# Designing a minibinder for TrpR (YerC/YecD)

Target, bacterial TrpR (YerC/YecD): MDWNTKENRQLIAGILKLENADEAKRFLRDLMTPQEIKEFANRFEAASLLSSDMQYNYIIEKTGLSSATIARIAKWLYGSLGGYRLILARLSNPIANHHHNHPKLRKGLSLS

Starting binder: NLDYFKSPEGRRNFRKFLRYFEQARQHIDQLARSPGGEEQARKEYRELEEVLNEDDEPFPEQWEYFLRQ

A model of the two together, with the target as the first chain:
Amino acid sequence: MDWNTKENRQLIAGILKLENADEAKRFLRDLMTPQEIKEFANRFEAASLLSSDMQYNYIIEKTGLSSATIARIAKWLYGSLGGYRLILARLSNPIANHHHNHPKLRKGLSLS
Amino acid sequence: NLDYFKSPEGRRNFRKFLRYFEQARQHIDQLARSPGGEEQARKEYRELEEVLNEDDEPFPEQWEYFLRQ
């Protein structure tokens, strides 16, 4: 993945400009189909359930994802890059989130 | 990165991944034994093997050996 392409930098810059749940909902809805939003929400929930040491059967039933997809999510969750771990830690400790401690942000993008 | 996986946290997280990877294999085994599930199971075995081989998070070769035991 080449993050330095103009298109990829623009996408990341756009994401970083989101300030609240309403803006995130509008941007995601314009960027993705409802099915794509549901798929990515299920992937993030799987990462959350894995981080809570839930049983594999429960994760499959809750998310509807394939076994291979959940294993890939587990690789990313427990890997060195840690993007899922970073965001999940911030959601579990909202008081320590001193960068954007707004009431509208307290419920997070993944919970609305 | 090999340094992460040598740390206590990295080792614990690697073992957690191992447990979930084995559970994934077991669930695909069940799919393969179900009526009409063989084609989908074959696809999922291939995808599961790709999880190990993707360049984005290379595992130490020594750890991969222990994973497959």

All structures and binding changes here are computed predictions, and none has been checked by experiment.

## Design 1

What does p.Tyr20Arg + p.Glu64Arg do to the starting binder?

Predicted affinity increases, making this the incumbent. In binder helix 2, Tyr20 lies against target Leu50, Tyr56 and Tyr78. Arg20 keeps the Leu50 contact and a hydrogen bond to the target's Met54 backbone, while reaching Ala74, bonding to the Leu50 backbone and forming a salt bridge with Asp53. Its long stem and charged tip probably suit this partly greasy, partly acidic site. Binder position 64 makes no lasting contact, though neither substitution is tested alone.

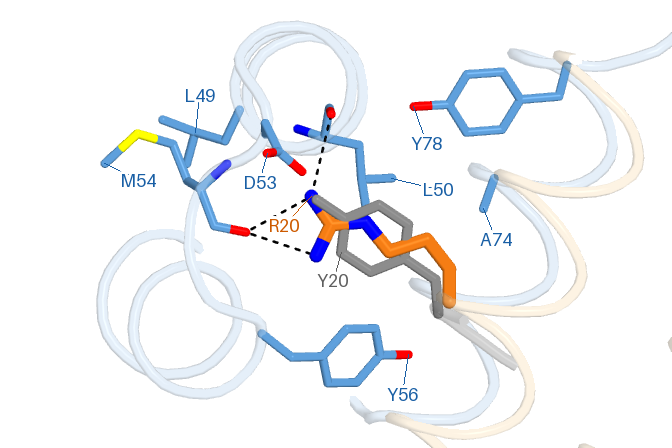
p.Tyr20Arg (old side chain gray, new orange) among target residues in blue, including Leu50, Asp53 and Met54. Here and below, any dashes link polar atoms that lie close in one sampled model; only those that persist from model to model count as bonds in the text.

## Design 2

How does p.Asp3Ala + p.Arg20Phe compare with the incumbent?

It is a predicted loss. Binder position 3, in helix 1, stays clear of the target. Phe20 touches only target Leu50, and its ring cannot replace arginine's salt bridge or hydrogen bonds, which is the likely cost.

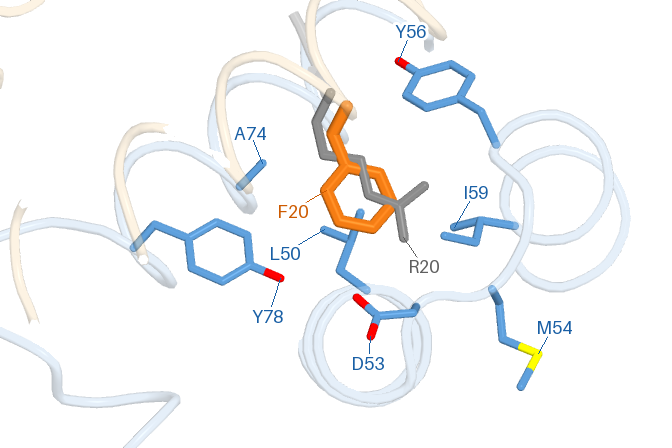
p.Arg20Phe with target Leu50, Asp53 and Met54.

## Design 3

What follows from p.Glu9Ile + p.Asp56Asn?

Predicted affinity is essentially unchanged, so the incumbent stays. Binder Glu9, in helix 2, only grazes target Arg85, and isoleucine makes no lasting contact. In the binder's loop, neutral Asn56 gives up the salt bridge to target Lys75, suggesting that this pairing is dispensable.

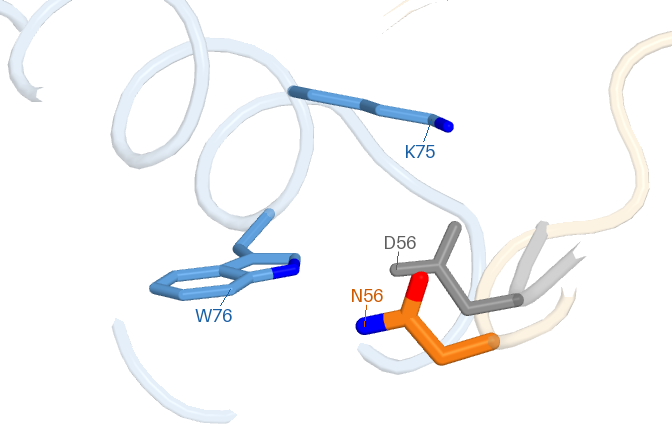
p.Asp56Asn with target Lys75 and Trp76.

## Design 4

Where does p.Arg20Tyr + p.Phe59Thr lead?

The model makes this design less likely to bind. Tyr20 recovers its original contacts, but both it and binder Arg19 lack the incumbent's salt bridges to target Asp53. In the loop, the smaller Thr59 loses phenylalanine's contact with target Lys75. Either substitution could be responsible.

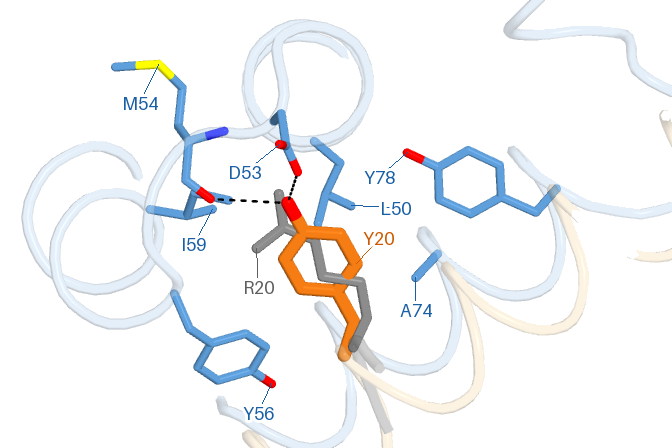
p.Arg20Tyr with target Leu50, Asp53, Tyr56 and Tyr78.

## Design 5

What is the effect of p.His27Gln + p.Glu47Lys + p.Glu57His?

Predicted binding holds level, and the incumbent remains. In helix 2, Gln27 trades histidine's hydrogen bond to target Ser67 for one to Asn57. In helix 3, Lys47 gains a bond to target Ser66, while loop residue His57 gives up bonds to target Ser80 and rests against Lys75. These exchanges may cancel.

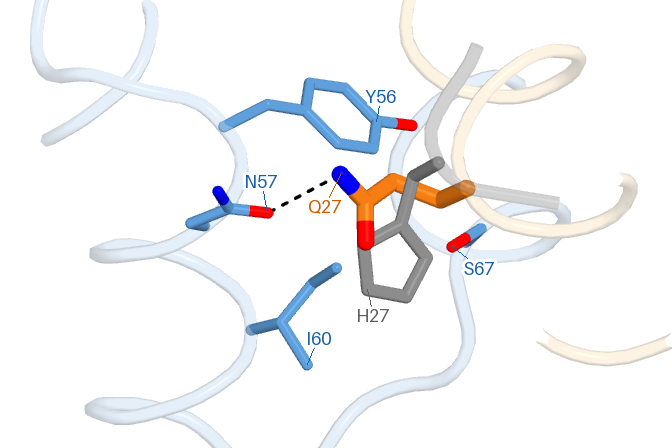
p.His27Gln with target Tyr56, Asn57, Ile60 and Ser67.

## Design 6

How does the binder respond to p.Phe17Leu + p.Glu44Thr?

The prediction hardly moves, and neither substitution is kept. Leu17, in helix 2, covers target Ala74, Lys75 and Tyr78 as phenylalanine does, so a ring seems optional. The shorter Thr44, in helix 3, loses glutamate's hydrogen bonds to the target backbone at Ser67 and Ala68, perhaps offset by new contacts elsewhere.

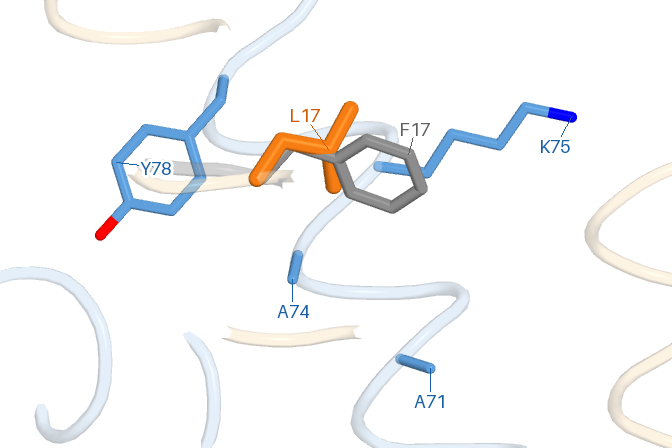
p.Phe17Leu with target Ala74, Lys75 and Tyr78.

## Design 7

What comes of p.Arg20Met + p.Glu54Asp + p.Asp56Val?

Predicted affinity decreases. Met20 fits against target Leu50, Tyr56 and Ala74 but has no charge for Asp53. In the binder's loop, the shorter Asp54 loses salt bridges to target Arg72 and Lys75, and Val56 loses its own to Lys75. Given design 3, positions 20 and 54 are the likelier causes.

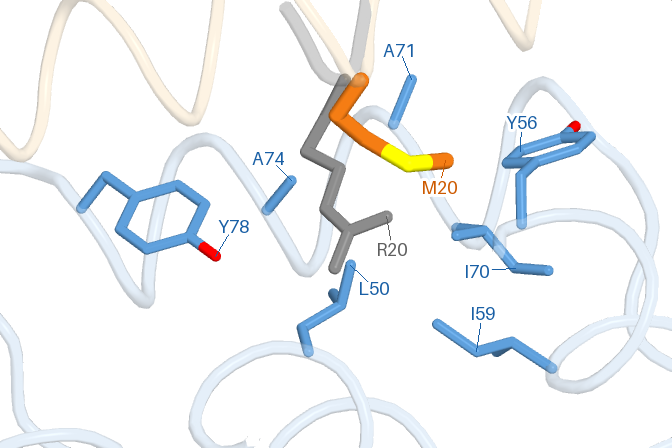
p.Arg20Met with target Leu50, Tyr56 and Ala74.

## Design 8

What happens with p.Ala24Ser + p.Val51Ile + p.Asn53Ser?

This is expected to be a stronger binder, and it becomes the incumbent. In helix 2, Ser24 keeps alanine's contacts and adds hydrogen bonds to target Tyr56 and the Ser67 backbone. In helix 3, the larger Ile51 retains valine's hold on target Arg72 and Lys75 and also reaches Ala71. Binder position 53 stays out of contact. Both the hydroxyl and the extra carbon plausibly improve the fit, but their shares cannot be separated.

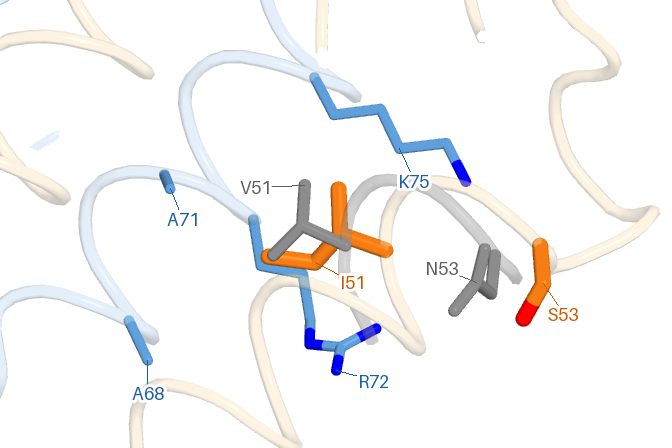
p.Val51Ile + p.Asn53Ser with target Ala71, Arg72 and Lys75.

## Design 9

How does p.Tyr4Ile + p.Glu54Arg fare?

The result is a predicted loss. In helix 1, Tyr4 lies over target Gly79 and Ser80 and hydrogen-bonds to Arg85 and the Tyr78 backbone, all of which isoleucine forfeits. Binder Arg54 breaks the salt bridge to target Arg72 and brings positive charge to a basic patch. Both may contribute.

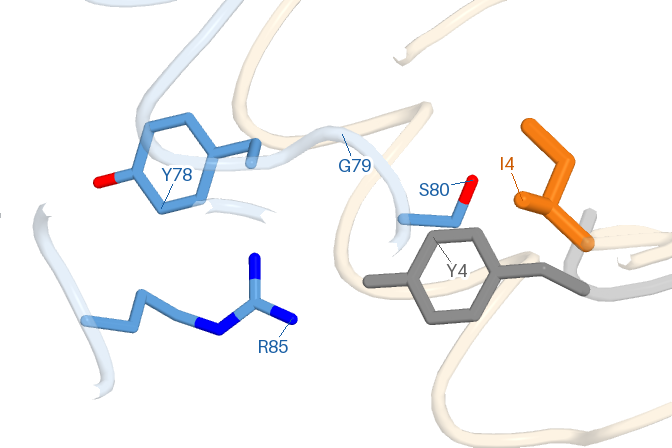
p.Tyr4Ile with target Tyr78, Gly79, Ser80 and Arg85.

## Design 10

What does the model make of p.Gln23Glu + p.Ser24Ala + p.Asp56Ile?

A weaker binder is expected. Glu23, in helix 2, still leans on target Tyr56, but Ala24 lacks the hydroxyl that bonds to Tyr56 and Ser67. Binder Ile56 also drops the bridge to target Lys75. Since design 3 tolerates losing that bridge, suspicion falls mainly on position 24.

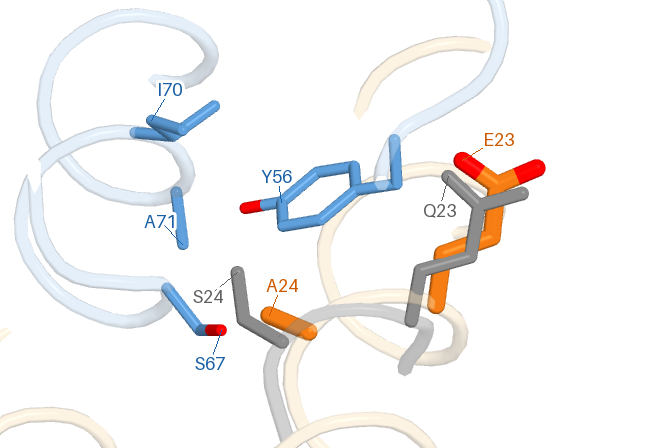
p.Ser24Ala + p.Gln23Glu with target Tyr56 and Ser67.

## Design 11

What results from p.Asn1Gln + p.His27Val + p.Glu47Ile?

Binding becomes less likely, by the model. At the binder's N-terminus, Gln1 loses a backbone hydrogen bond to target Ser80. Val27 touches target Tyr56 and Ser67 but cannot make histidine's bond to the latter, while Ile47 keeps glutamate's contact with target Ala68. The lost hydrogen bonds may account for the decline.

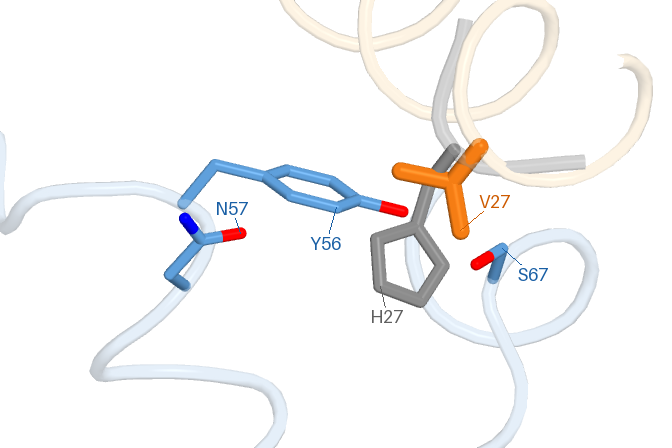
p.His27Val with target Tyr56, Asn57 and Ser67.

## Design 12

How does p.Ile28Leu + p.Glu44Asp measure up?

Predicted affinity falls. Leu28, in helix 2, meets target Ser67 as isoleucine does. Asp44, one carbon shorter than glutamate, loses the bonds to the target's Ser67 and Ala68 backbone. Design 6 loses these too with no predicted penalty, so the contacts do not fully explain this result.

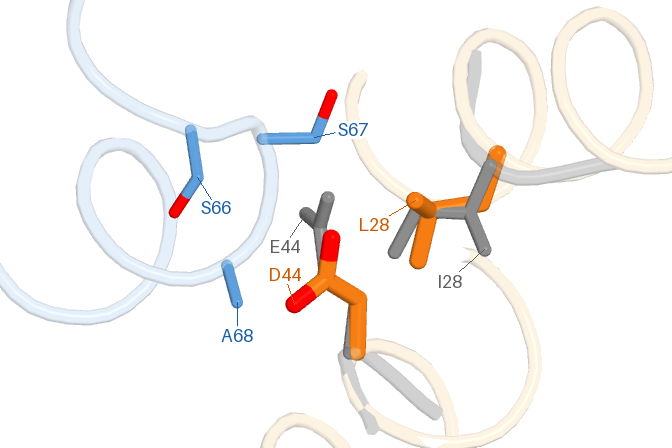
p.Glu44Asp + p.Ile28Leu with target Ser66, Ser67 and Ala68.

## Design 13

What about p.Ser7Thr + p.Gln23Glu?

The model sees little difference, leaving the incumbent in place. Binder loop position 7 has no lasting contact with either side chain, and Glu23 rests on target Tyr56 like the similarly shaped glutamine. This suggests that Glu23 is not the trouble in design 10.

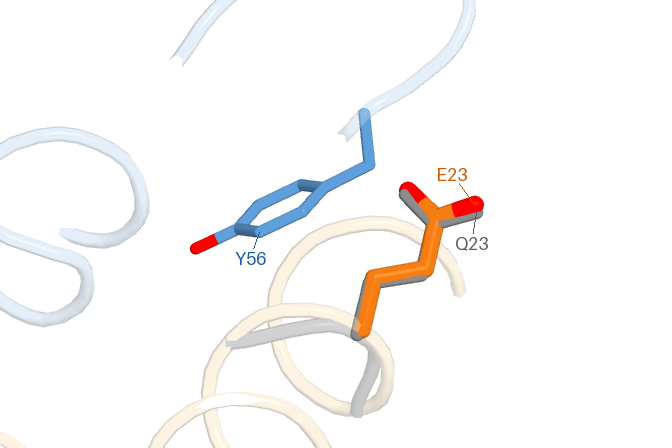
p.Gln23Glu with target Tyr56.

## Design 14

Which way does p.Phe21Tyr + p.His27Asn move the prediction?

Predicted affinity stays about the same, and the incumbent stands. Either ring at position 21, in helix 2, merely brushes target Ala71. Asn27 preserves the contact with target Tyr56 and the hydrogen bond to Ser67, so an amide apparently can stand in for histidine.

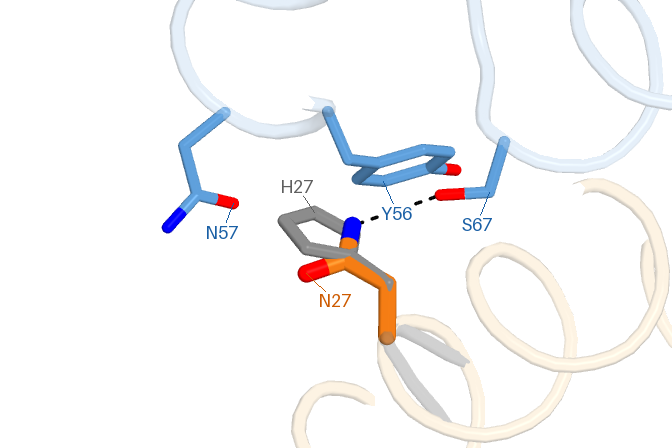
p.His27Asn with target Tyr56, Asn57 and Ser67.

## Design 15

What does p.His27Asn + p.Trp63Leu bring?

There is no clear predicted gain or loss, so the incumbent holds. Asn27 again reproduces histidine's contacts with target Tyr56 and Ser67. Position 63, in binder helix 4, has no persistent contact as tryptophan or leucine.

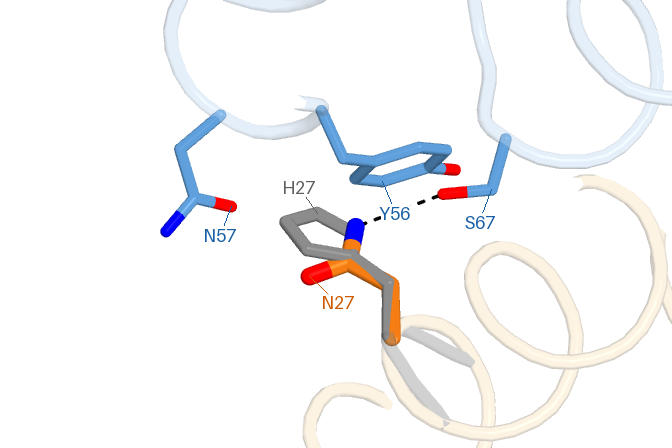
p.His27Asn beside target Tyr56, Asn57 and Ser67.

## Design 16

What is the outcome of p.Arg20Phe + p.Ile28Leu?

Predicted affinity decreases sharply. Phe20 nestles against target Leu50, Tyr56, Ile70 and Ala74 but loses the Asp53 salt bridge and the Met54 backbone bond. Leu28 still touches target Ser67, yet hydrogen bonds from binder Ser24 to target Tyr56 and from binder His27 to target Ser67 disappear. Extra nonpolar contact seems a poor exchange for these bonds, though Leu28, also present in design 12, may share the blame.

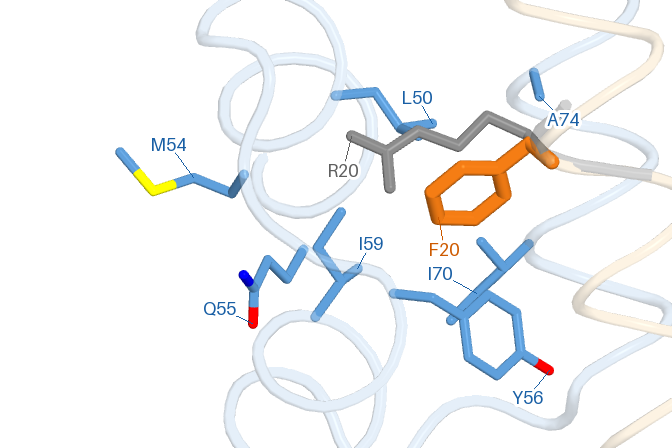
p.Arg20Phe with target Leu50, Met54, Tyr56, Ile70 and Ala74.

## What the target wants

Design 8 is the best overall, carrying p.Tyr20Arg + p.Ala24Ser + p.Val51Ile + p.Asn53Ser + p.Glu64Arg. Its interface is modelled with confidence, and it is expected to be a far stronger binder than the start.

Final binder: NLDYFKSPEGRRNFRKFLRRFEQSRQHIDQLARSPGGEEQARKEYRELEEILSEDDEPFPEQWRYFLRQ

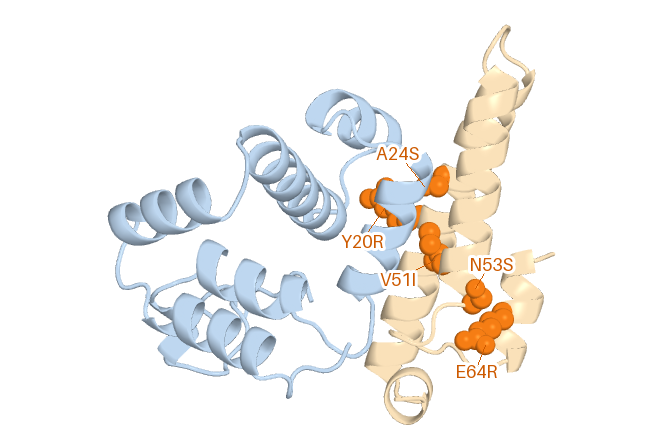
The final complex, with the target pale blue, the binder pale orange and side chains that differ from the start as orange spheres.

The predictions favor arginine at binder position 20, spanning target Leu50 and Ala74 while pairing with Asp53. Near target Tyr56 and Ser67, they favor a small hydroxyl at binder position 24 and a hydrogen-bonding side chain, such as histidine or asparagine, at 27. Along the target helix from Ala71 to Tyr78, they favor nonpolar packing from binder Phe17 (or leucine) and Ile51. Binder Tyr4 and Glu54 appear worth keeping for their reach to target Arg85 and Arg72, while the case for Glu44 is mixed.

The predictions argue against aromatics or methionine at binder position 20, nonpolar residues at 24 and 27, shortening or reversing the charge of Glu54, and leucine at 28. Because the substitutions always come in groups, each of these preferences remains an inference.